# Mutations at the interface between an antibody Fv and Drosophila GH10092

The target was GH10092, a Drosophila protein, of which the sequence used may represent one domain. Its site was largely helical, with hydrophobic patches among charged and polar side chains. All structures and binding effects were computational estimates, and none was tested experimentally.

Target: MFALPITFARLLNPGAMLTKELKMKIYNYEMLKQEKTQLEQEISALRKEQDTIENSLAEAYAEVDFQRCLSGQLIYPRNDTDLENSIQQHLSIIIRKLGSIYERKLYLDVDLQKQKSAIEKDIVKVNAETAAAAEAGST

Starting binder: VH: QVQLQESGAEVMKPGASVKISCKATGYRFLAYAMEWMKQRPGGGLEYIGEIKPYNGKTYYNEKFKGKATFTADTSSNTAYMQLSSLTSEDSAVYYCARGRFPTQYWGQGTTLTVSS VL: DIELTQSPATLSVTPGDSVSLSCRASQSNFVVPHWYQQKSHEPPRLLIKYNFNLLSGIPSRFSGSGSGTDFTLSINSVETEDFGMYFCGQNESRNRTFGGGTKLEIK

Computed backbone of the complex, before any changes:
């Protein structure tokens, strides 16, 4: 039922057994890794939305330029300040969300590294205890 | 590939005027504001203002009102900044930059030296 | 105008050191700054937009952190090409403003 992640499975010697406490640490670590993956997906989606928003003003100005070239008249210019303000407001919302997600991700990255190191140390300890027990039994 | 090419270094006498050019290539000139910045020796960057090439609208930082004047020539994709009534306080490097969210593309800079 | 205060004015380090450069905004409703590098006789180069978005082609040893009014540019394991001036800047107010800069120099 419990599946040891490949990252840790490579460190565990044959015949060594994970304690209940160590299995719980590994489970908690994997749950936080799943949260990190979800945050990365959210970042990717928000960056795509940001790129779309950042380009929309240039697209609007390109359309005004095209209409001016065809007709010799400006059709949209009177509201370009309102459009710029609307785009800036949308960007601010996206950037605040990204900032909050990056903050959480930074915390997770630090915490995951600490938990990984602690789990690796516990695996080394279990390996040593298993080796000591086997040597004592065979001598 | 966005490029902004500024005119060459200038040495001017007090009281003169100078016109710095900024030729844009690699993007739709009319789709972006052109911004201008001043950098004195010792390093601080100051925003002078901007021009929107498609309608010619300008904005000037109040500190530079009456000092700087922006124009744009849409047939040559070139923006200009004129600095008038030059003093030693105007000696600096001047940059054009393509505006928007945030400024990424800068000209190479035009060094202006005002000396008697 | 939003004032940006950078500190320290100068950092002297050896290649391989890790450093942090500070940018403090004058207003609490400020969102985030942008980070620029400037070498002698060159225009500013945008490294990070919106404090968190590392531009394509910029090494991953550069990162931004912080929130509220206090922001930090970090460089992990400084390389010889990293020496120069670093500015934070903002485009949220009508006048763009920049910090006074931090000079990163070889010890």
């Amino acid at each position: 039922m419990f599946a040891l992640p490949i990252t840790f499975a490579r460190l565990l010697n044959p015949g060594a057994m994970l304690t209940k406490e160590l299995k719980m640490k590994i489970y908690n670590y994997e749950m936080l890794k799943q949260e990190k993956t979800q945050l990365e997906q959210e970042i990717s989606a928000l960056r795509k939305e940001q790129d779309t928003i950042e380009n929309s003003l240039a697209e609007a100005y390109a359309e005004v330029d095209f209409q001016r070239c065809l007709s010799g008249q400006l059709i949209y210019p009177r509201n370009d300040t309102d459009l710029e303000n609307s785009i800036q407001q949308h960007l601010s919302i996206i950037i605040r969300k990204l900032g909050s997600i990056y903050e959480r991700k930074l915390y997770l990255d630090v915490d995951l590294q600490k938990q990984k190191s602690a789990i690796e140390k516990d695996i080394v300890k279990v390996n040593a205890e298993t080796a000591a027990a086997a040597e004592a039994g065979s001598t | 590939q966005v490029q902004l090419q500024e005119s060459g270094a200038e040495v001017m006498k007090p009281g003169a005027s100078v016109k710095i050019s900024c030729k844009a290539t690699g993007y739709r000139f009319l789709a972006y504001a052109m911004e201008w910045m001043k950098q004195r020796p010792g390093g601080g960057l100051e925003y002078i203002g901007e021009i929107k090439p498609y309608n010619g609208k300008t904005y000037y930082n109040e500190k530079f009102k009456g000092k700087a004047t922006f124009t744009a020539d849409t047939s040559s994709n070139t923006a200009y900044m004129q600095l008038s009534s030059l003093t030693s306080e105007d000696s600096a490097v001047y940059y054009c930059a393509r505006g928007r969210f945030p400024t990424q593309y800068w000209g190479q800079g035009t060094t202006l030296t005002v000396s008697s | 105008d939003i004032e940006l205060t950078q500190s320290p004015a100068t950092l002297s380090v050896t290649p391989g050191d890790s450093v942090s450069l500070s940018c403090r905004a004058s207003q609490s409703n400020f969102v985030v700054p942008h980070w620029y590098q400037q070498k002698s006789h060159e225009p500013p180069r945008l490294l990070i937009k919106y404090n968190f978005n590392l531009l394509s082609g910029i090494p991953s040893r550069f990162s931004g952190s912080g929130s509220g009014t206090d922001f930090t540019l970090s460089i992990n394991s400084v390389e010889t090409e990293d020496f120069g001036m670093y500015f934070c800047g903002q485009n949220e107010s009508r006048n763009r403003t920049f910090g006074g800069g931090t000079k990163l120099e070889i010890k």

The prefixes H: and L: mark the binder's heavy and light chains, and unprefixed residues belong to the target. Numbering is sequential along each chain. Each variant was built on, and compared with, the running best.

## 1. Mutations in CDR-L2

The variant carrying L:p.Tyr50Val, L:p.Phe52Ile and L:p.Leu54Tyr was predicted to bind far more weakly than the starting design. L:Tyr50 had rested against Gln50 and Ile95, and L:Phe52 against Gly99 and Tyr102, while L:Leu54 had no stable contact. The variant could not be placed reliably, perhaps because the smaller aliphatic side chains covered less of the helices than the rings had.

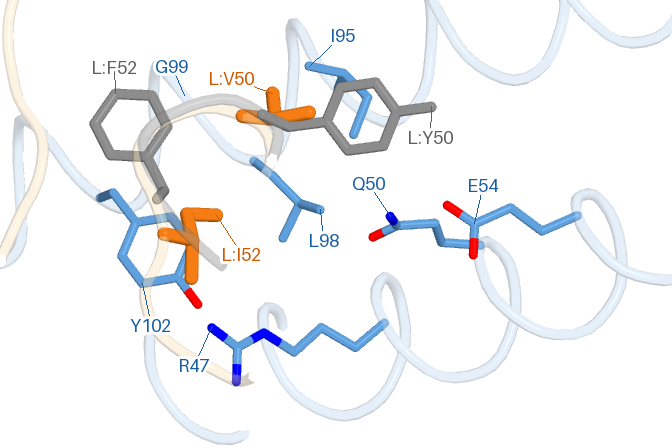
L:p.Phe52Ile and L:p.Tyr50Val are overlaid on the earlier pose near Gln50, Ile95 and Tyr102, with old side chains gray, new ones orange and target residues blue. Throughout, dashed lines are the polar contacts of just the one model drawn; the text goes by what most predictions agree on, which may be fewer bonds.

## 2. Mutations in CDR-H3 and CDR-L1

For H:p.Arg100Leu with L:p.Val31Tyr, the computed call was a steep drop in binding. H:Arg100 had formed a salt bridge with Glu84, and L:Val31 had touched Ile95. Leucine cannot pair with a carboxylate, but without a dependable model of the complex, neither mutation could be singled out.

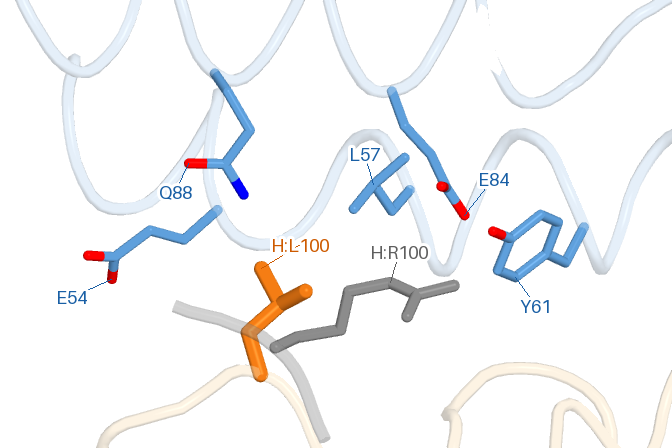
H:p.Arg100Leu is shown with Tyr61, Glu84 and Gln88.

## 3. Mutations in CDR-H2 and CDR-H3

Per the model, H:p.Lys52Tyr, H:p.Asn55His and H:p.Phe101Tyr together probably lowered affinity greatly. H:Lys52 had paired with Asp80 and Glu84, H:Asn55 had grazed Asp80, and H:Phe101 had lain against Glu54, Leu57, Ile87 and Leu91. No clear binding mode emerged. Losing a positive charge and bringing a hydroxyl into a mostly hydrophobic patch were both plausible costs.

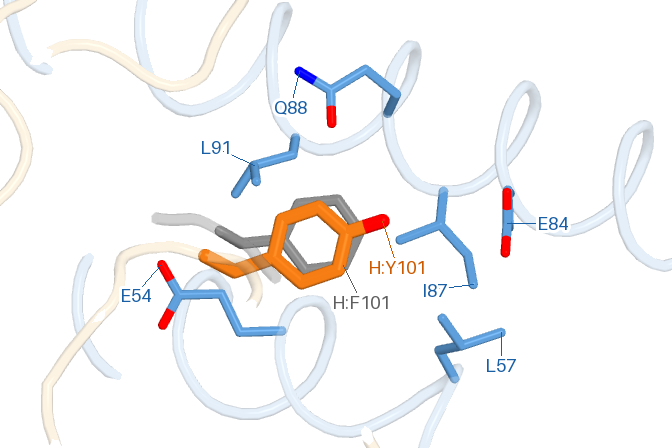
H:p.Phe101Tyr is shown with Leu57, Ile87 and Leu91.

## 4. Mutations in CDR-H2 and CDR-L2

For this binder, H:p.Tyr54His with L:p.Tyr50Ile was predicted to hinder binding severely. H:Tyr54 had contacted Tyr61, Val64 and Pro77 and hydrogen-bonded to Asp80, while L:Tyr50 had covered Gln50 and Ile95. The variant's placement was uncertain, and both replacements offered less surface for packing.

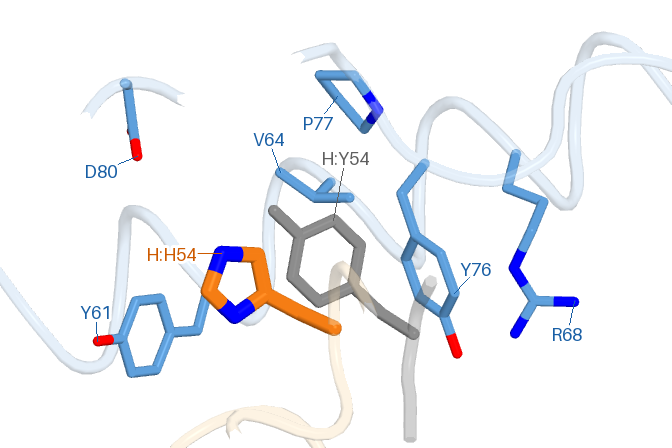
H:p.Tyr54His is shown with Tyr61, Pro77 and Asp80.

## 5. Mutations in CDR-H3, CDR-L1 and CDR-L2

Combining H:p.Pro102Val, L:p.Val31Tyr and L:p.Asn53Glu favored binding in the model, and this variant became the running best. L:Glu53 kept the hydrogen bond to Gln50 and also reached Arg47, whose charge may have suited it. L:Phe52 gained contact with Ile95 and Leu98, while H:Tyr54 lost Pro77. L:Tyr31 gave up the valine's contact with Ile95, and H:102 had no stable contact before or after. The gain could not be assigned to one mutation.

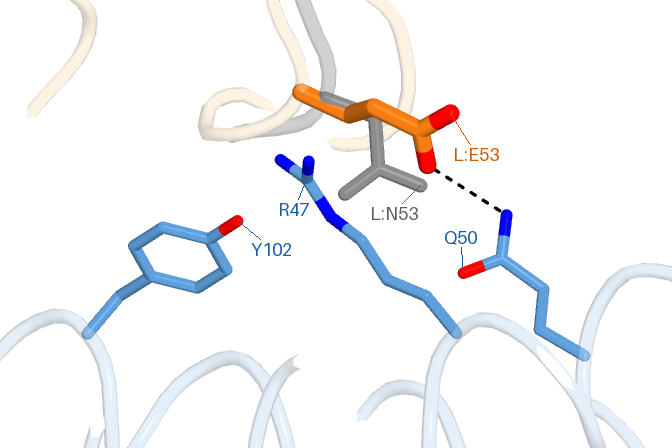
L:p.Asn53Glu is shown with Arg47, Gln50 and Tyr102.

## 6. Mutations in CDR-H2 and CDR-L2

The H:p.Asn55Tyr and L:p.Leu54Tyr variant was about equal to the running best in predicted binding and was not kept. Where the asparagine had only brushed Asp80, H:Tyr55 hydrogen-bonded to it and lay against Tyr76 and Pro77. H:Tyr54 added contacts with Pro77 and the Ile75 backbone, and H:Lys57 with Thr81, while L:54 stayed out of steady contact. The added contacts did not explain the flat result.

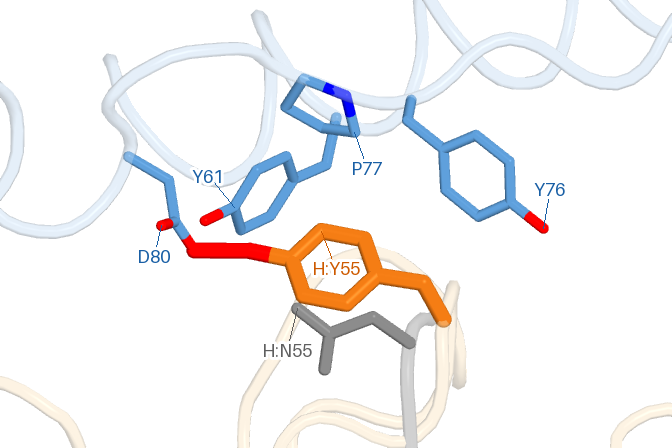
H:p.Asn55Tyr is shown with Tyr76, Pro77 and Asp80.

## 7. Mutations in CDR-H2 and CDR-L3

For H:p.Asn55Ser with L:p.Glu92Thr, the computed call was essentially flat binding, so the running best stood. H:Ser55 traded a faint contact with Asp80 for packing against Tyr76. L:Glu92 had skimmed Gln88 and Ser92, and threonine skimmed only Gln88. Both positions appeared peripheral.

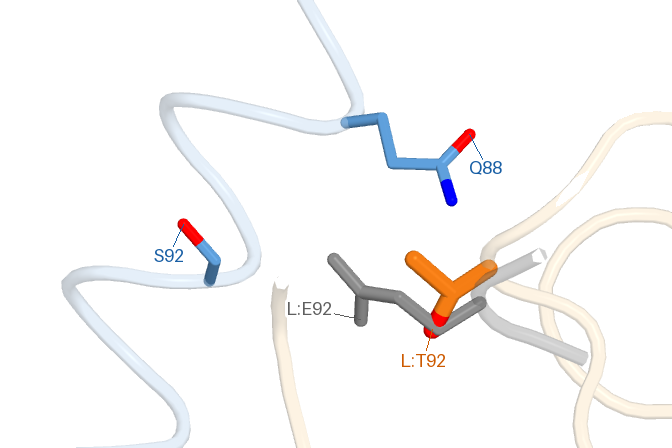
L:p.Glu92Thr is shown with Gln88 and Ser92.

## 8. Mutations in CDR-H1, CDR-H3 and CDR-L2

Per the model, H:p.Arg28Leu, H:p.Phe101Leu and L:p.Phe52Trp together probably reduced affinity sharply. H:Arg28 had scarcely reached Ala62, but H:Phe101 had sat against Glu54, Ile87, Gln88 and Leu91, and L:Phe52 against Ile95, Leu98, Gly99 and Tyr102. No trustworthy complex resulted. Leucine may have underfilled the first patch, or tryptophan crowded the second.

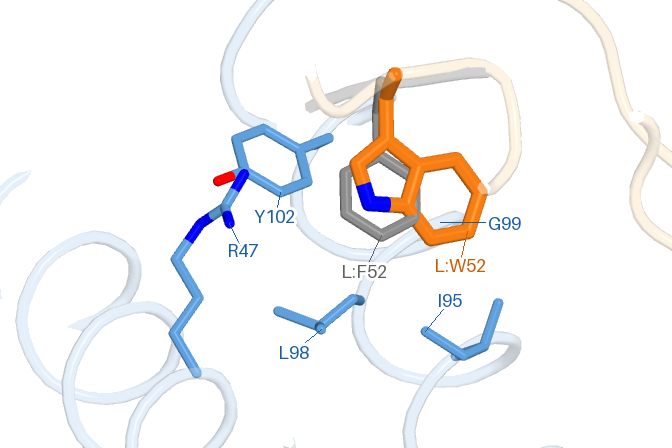
L:p.Phe52Trp is shown with Ile95, Leu98, Gly99 and Tyr102.

## 9. Mutations in CDR-H1, CDR-H3 and CDR-L1

For this binder, H:p.Arg28Thr, H:p.Phe101Gly and L:p.Phe30Gly were predicted to hinder binding greatly, and the variant found no reliable position on the target. H:Arg28 and L:Phe30 had made little or no contact, so removing the H:Phe101 ring from Ile87 and Leu91 was the likeliest cause. The glycines could also have loosened their loops.

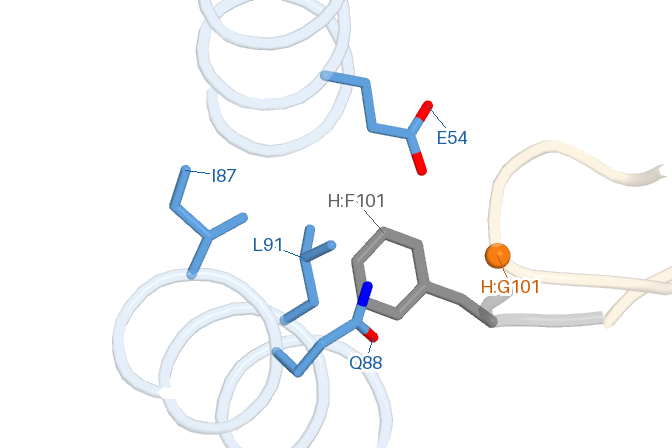
H:p.Phe101Gly is shown with Glu54, Ile87, Gln88 and Leu91.

## 10. Mutations in CDR-L1 and CDR-L3

The pairing of L:p.Phe30Tyr and L:p.Asn91Asp disfavored binding in the model. L:Tyr30 reached Arg96, which the phenylalanine had not steadily touched, while L:Asp91 lost the asparagine's marginal contact with Gln88. These small changes did not account for the decline, although added negative charge may have suited this acidic target poorly.

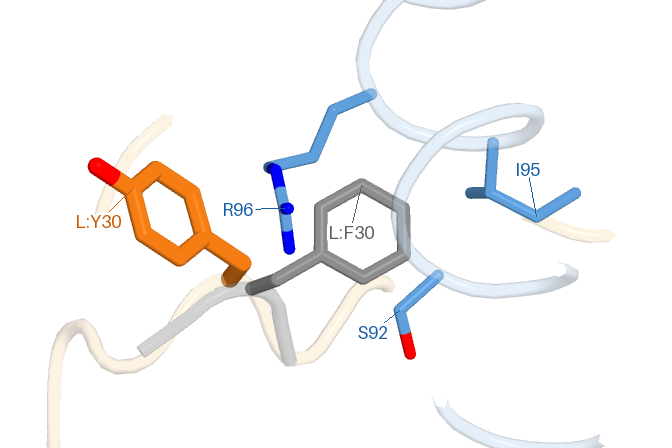
L:p.Phe30Tyr is shown with Ser92, Ile95 and Arg96.

## 11. Mutations in CDR-H1 and CDR-L2

The H:p.Tyr32Leu and L:p.Tyr50Arg variant was predicted to be a much weaker binder than the running best. H:Tyr32 had leaned on Ala58, and L:Tyr50 had spanned Gln50, Glu54 and Ile95, with a hydrogen bond to Glu54. The binding mode became uncertain. Arginine could in principle pair with Glu54, but, like valine and isoleucine earlier, it lacked an aromatic face for Ile95.

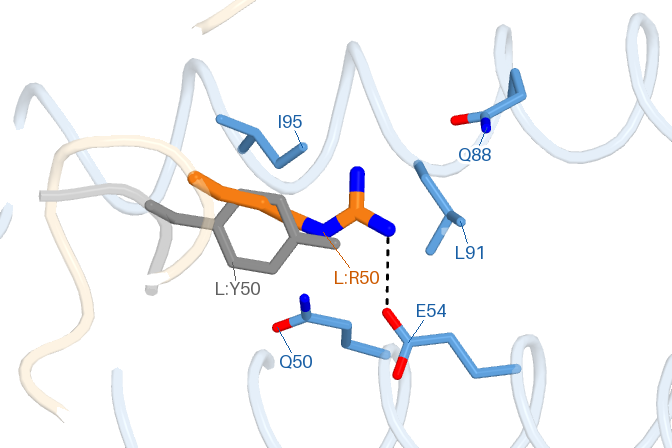
L:p.Tyr50Arg is shown with Gln50, Glu54 and Ile95.

## 12. Mutations in CDR-L2

For L:p.Phe52Tyr with L:p.Glu53Gln, the computed call was a rise in binding, and both were carried forward. L:Tyr52 stayed on Gly99 and Tyr102, gave up Ile95 and Leu98, and gained packing and a hydrogen bond with Glu103. L:Gln53 retained its contacts with Arg47 and Gln50, adding a hydrogen bond to Arg47 and packing against Tyr102. Either mutation could have contributed, and a negative charge at L:53 appeared unnecessary.

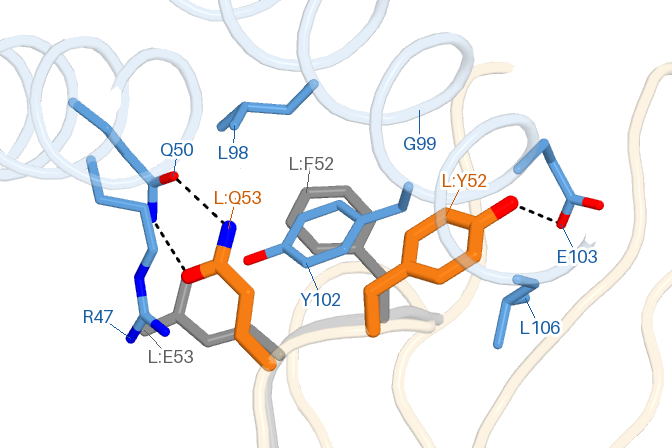
L:p.Phe52Tyr and L:p.Glu53Gln are shown with Arg47, Gln50, Tyr102 and Glu103.

## 13. Mutations in CDR-H2, CDR-L1 and the light framework

Per the model, H:p.Tyr54Trp, L:p.Tyr31Gly and L:p.Lys49Glu together probably lowered affinity. H:Trp54 kept Tyr61 and the hydrogen bond to Asp80 but lost Pro77. In the running best, L:Tyr31 hydrogen-bonded to Gln88 and lay against Ser92 and Ile95; glycine did neither. Charge reversal at L:49 removed the salt bridge with Glu54, leaving a faint contact with Gln50, and L:Tyr50 also lost its packing against Glu54. New hydrogen bonds from L:Glu92 to Gln88 and Ser92 apparently did not compensate.

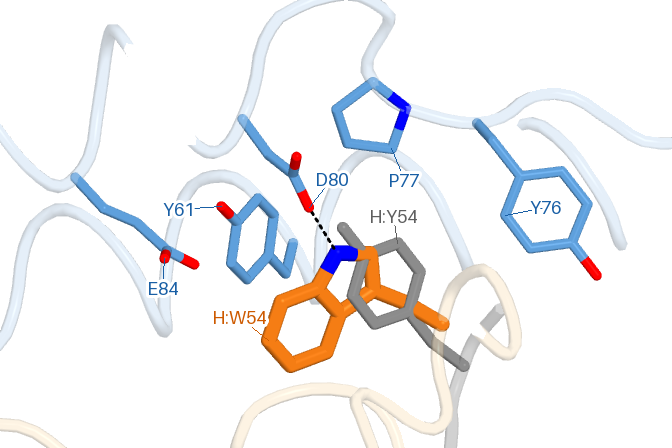
H:p.Tyr54Trp is shown with Tyr61, Pro77 and Asp80.

## 14. Mutations in the light-chain CDRs

For this binder, L:p.Asn29Ile, L:p.Tyr52Phe and L:p.Asn95Pro were predicted to hinder binding. L:Phe52 preserved the ring's packing but could not hydrogen-bond to Glu103, and the L:Gly66 backbone lost its bond to the same residue. The backbone hydrogen bond between L:29 and Arg96 also disappeared, while L:95 made no stable contact in either form. The lost polar contacts offered a plausible explanation.

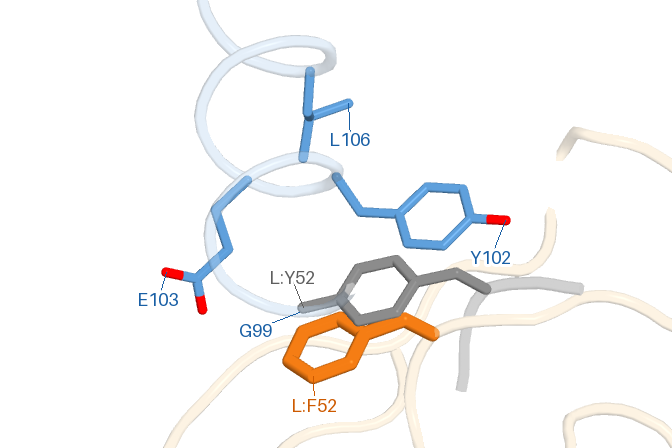
L:p.Tyr52Phe is shown with Gly99, Tyr102 and Glu103.

## 15. Mutations in CDR-L1 and CDR-L2

Together, L:p.Phe30Trp and L:p.Tyr52Phe disfavored binding in the model. L:Trp30 spread over Ser92, Ile93 and Arg96, where phenylalanine had just grazed Arg96. L:Phe52 remained on Gly99 and Tyr102 but lost Glu103 altogether. This repeated decline suggested that the L:Tyr52 hydroxyl mattered, although its removal was never tested alone.

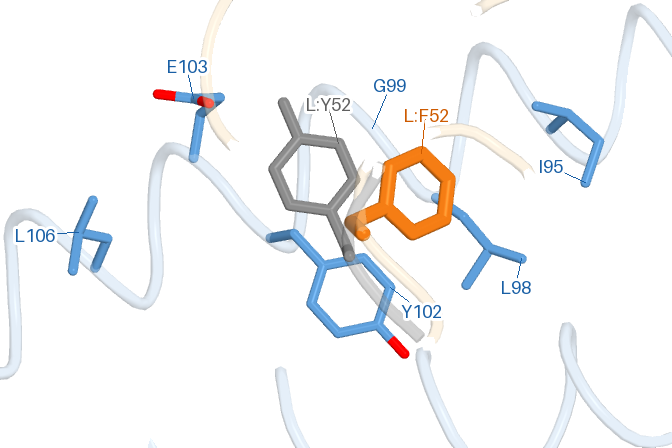
L:p.Tyr52Phe is shown with Gly99, Tyr102 and Glu103.

## 16. Mutations in CDR-H1 and CDR-H2

The H:p.Tyr32His and H:p.Tyr54Phe variant was predicted to bind much like the running best and was not adopted. H:His32 retained only a light touch on Ala58. H:Phe54 lost the hydrogen bond to Asp80 but still lay against Tyr61 and Pro77, suggesting that the ring mattered more here than its hydroxyl.

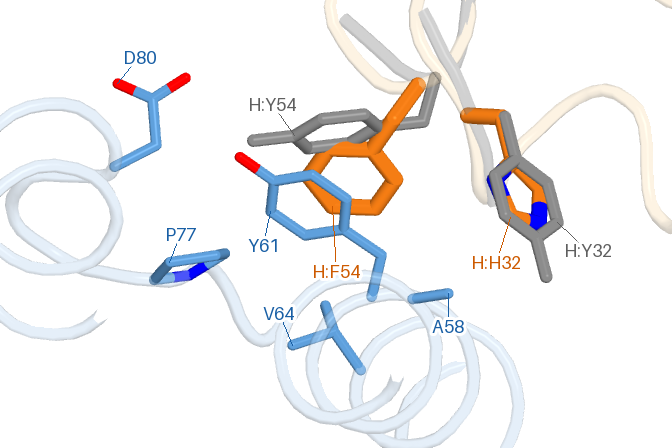
H:p.Tyr54Phe and H:p.Tyr32His are shown with Ala58, Tyr61, Pro77 and Asp80.

## 17. Mutations in CDR-H2 and CDR-L1

For H:p.Tyr54Phe with L:p.Phe30Trp, the computed call was roughly unchanged binding, and neither was kept. H:Phe54 again held Tyr61 and Pro77 without bonding to Asp80. At L:30, a backbone hydrogen bond to Arg96 replaced the faint contact. Tolerance of tryptophan here pointed further to L:p.Tyr52Phe as the cost in variant 15.

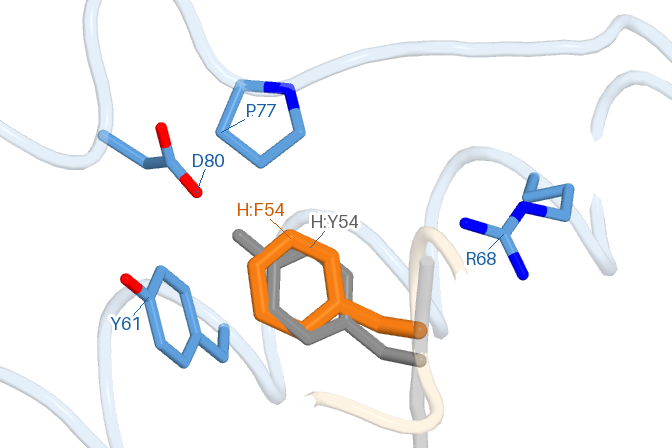
H:p.Tyr54Phe is shown with Tyr61, Pro77 and Asp80.

## The overall best design

Variant 12 was the best design, differing from the start by H:p.Pro102Val, L:p.Val31Tyr, L:p.Phe52Tyr and L:p.Asn53Gln. It was predicted to bind far better than the starting design, with moderate confidence in the modeled interface.

Final binder: VH: QVQLQESGAEVMKPGASVKISCKATGYRFLAYAMEWMKQRPGGGLEYIGEIKPYNGKTYYNEKFKGKATFTADTSSNTAYMQLSSLTSEDSAVYYCARGRFVTQYWGQGTTLTVSS VL: DIELTQSPATLSVTPGDSVSLSCRASQSNFYVPHWYQQKSHEPPRLLIKYNYQLLSGIPSRFSGSGSGTDFTLSINSVETEDFGMYFCGQNESRNRTFGGGTKLEIK

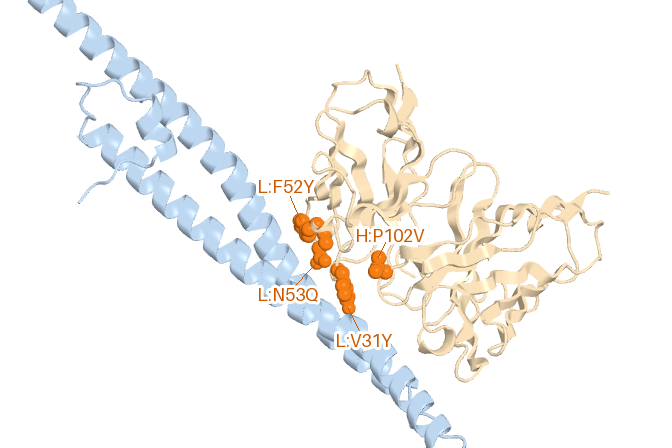
The final complex is shown with the target pale blue, the binder pale orange and side chains that differ from the start as orange spheres.

## What the target wanted from a binder

Because mutations were always combined, preferences at single positions remained inferences. The predictions favored an aromatic core, with phenylalanine at H:101 against Ile87 and Leu91, tyrosine at L:50 between Glu54 and Ile95, and tyrosine or phenylalanine at H:54 against Tyr61 and Pro77. They also favored side chains that both packed and hydrogen-bonded: L:Tyr52 at Glu103, L:Gln53 at Arg47 and Gln50, and L:Tyr31 at Gln88. Lysines at H:52, H:57 and L:49 complemented the acidic Asp80, Glu84 and Glu54.

The predictions argued against replacing H:Phe101 or L:Tyr50, removing the L:Tyr52 hydroxyl, or giving up positive charge near the target's carboxylates. H:55, L:54 and L:92 tolerated the substitutions in variants 6 and 7, but extra contacts at the rim did not by themselves improve predicted binding.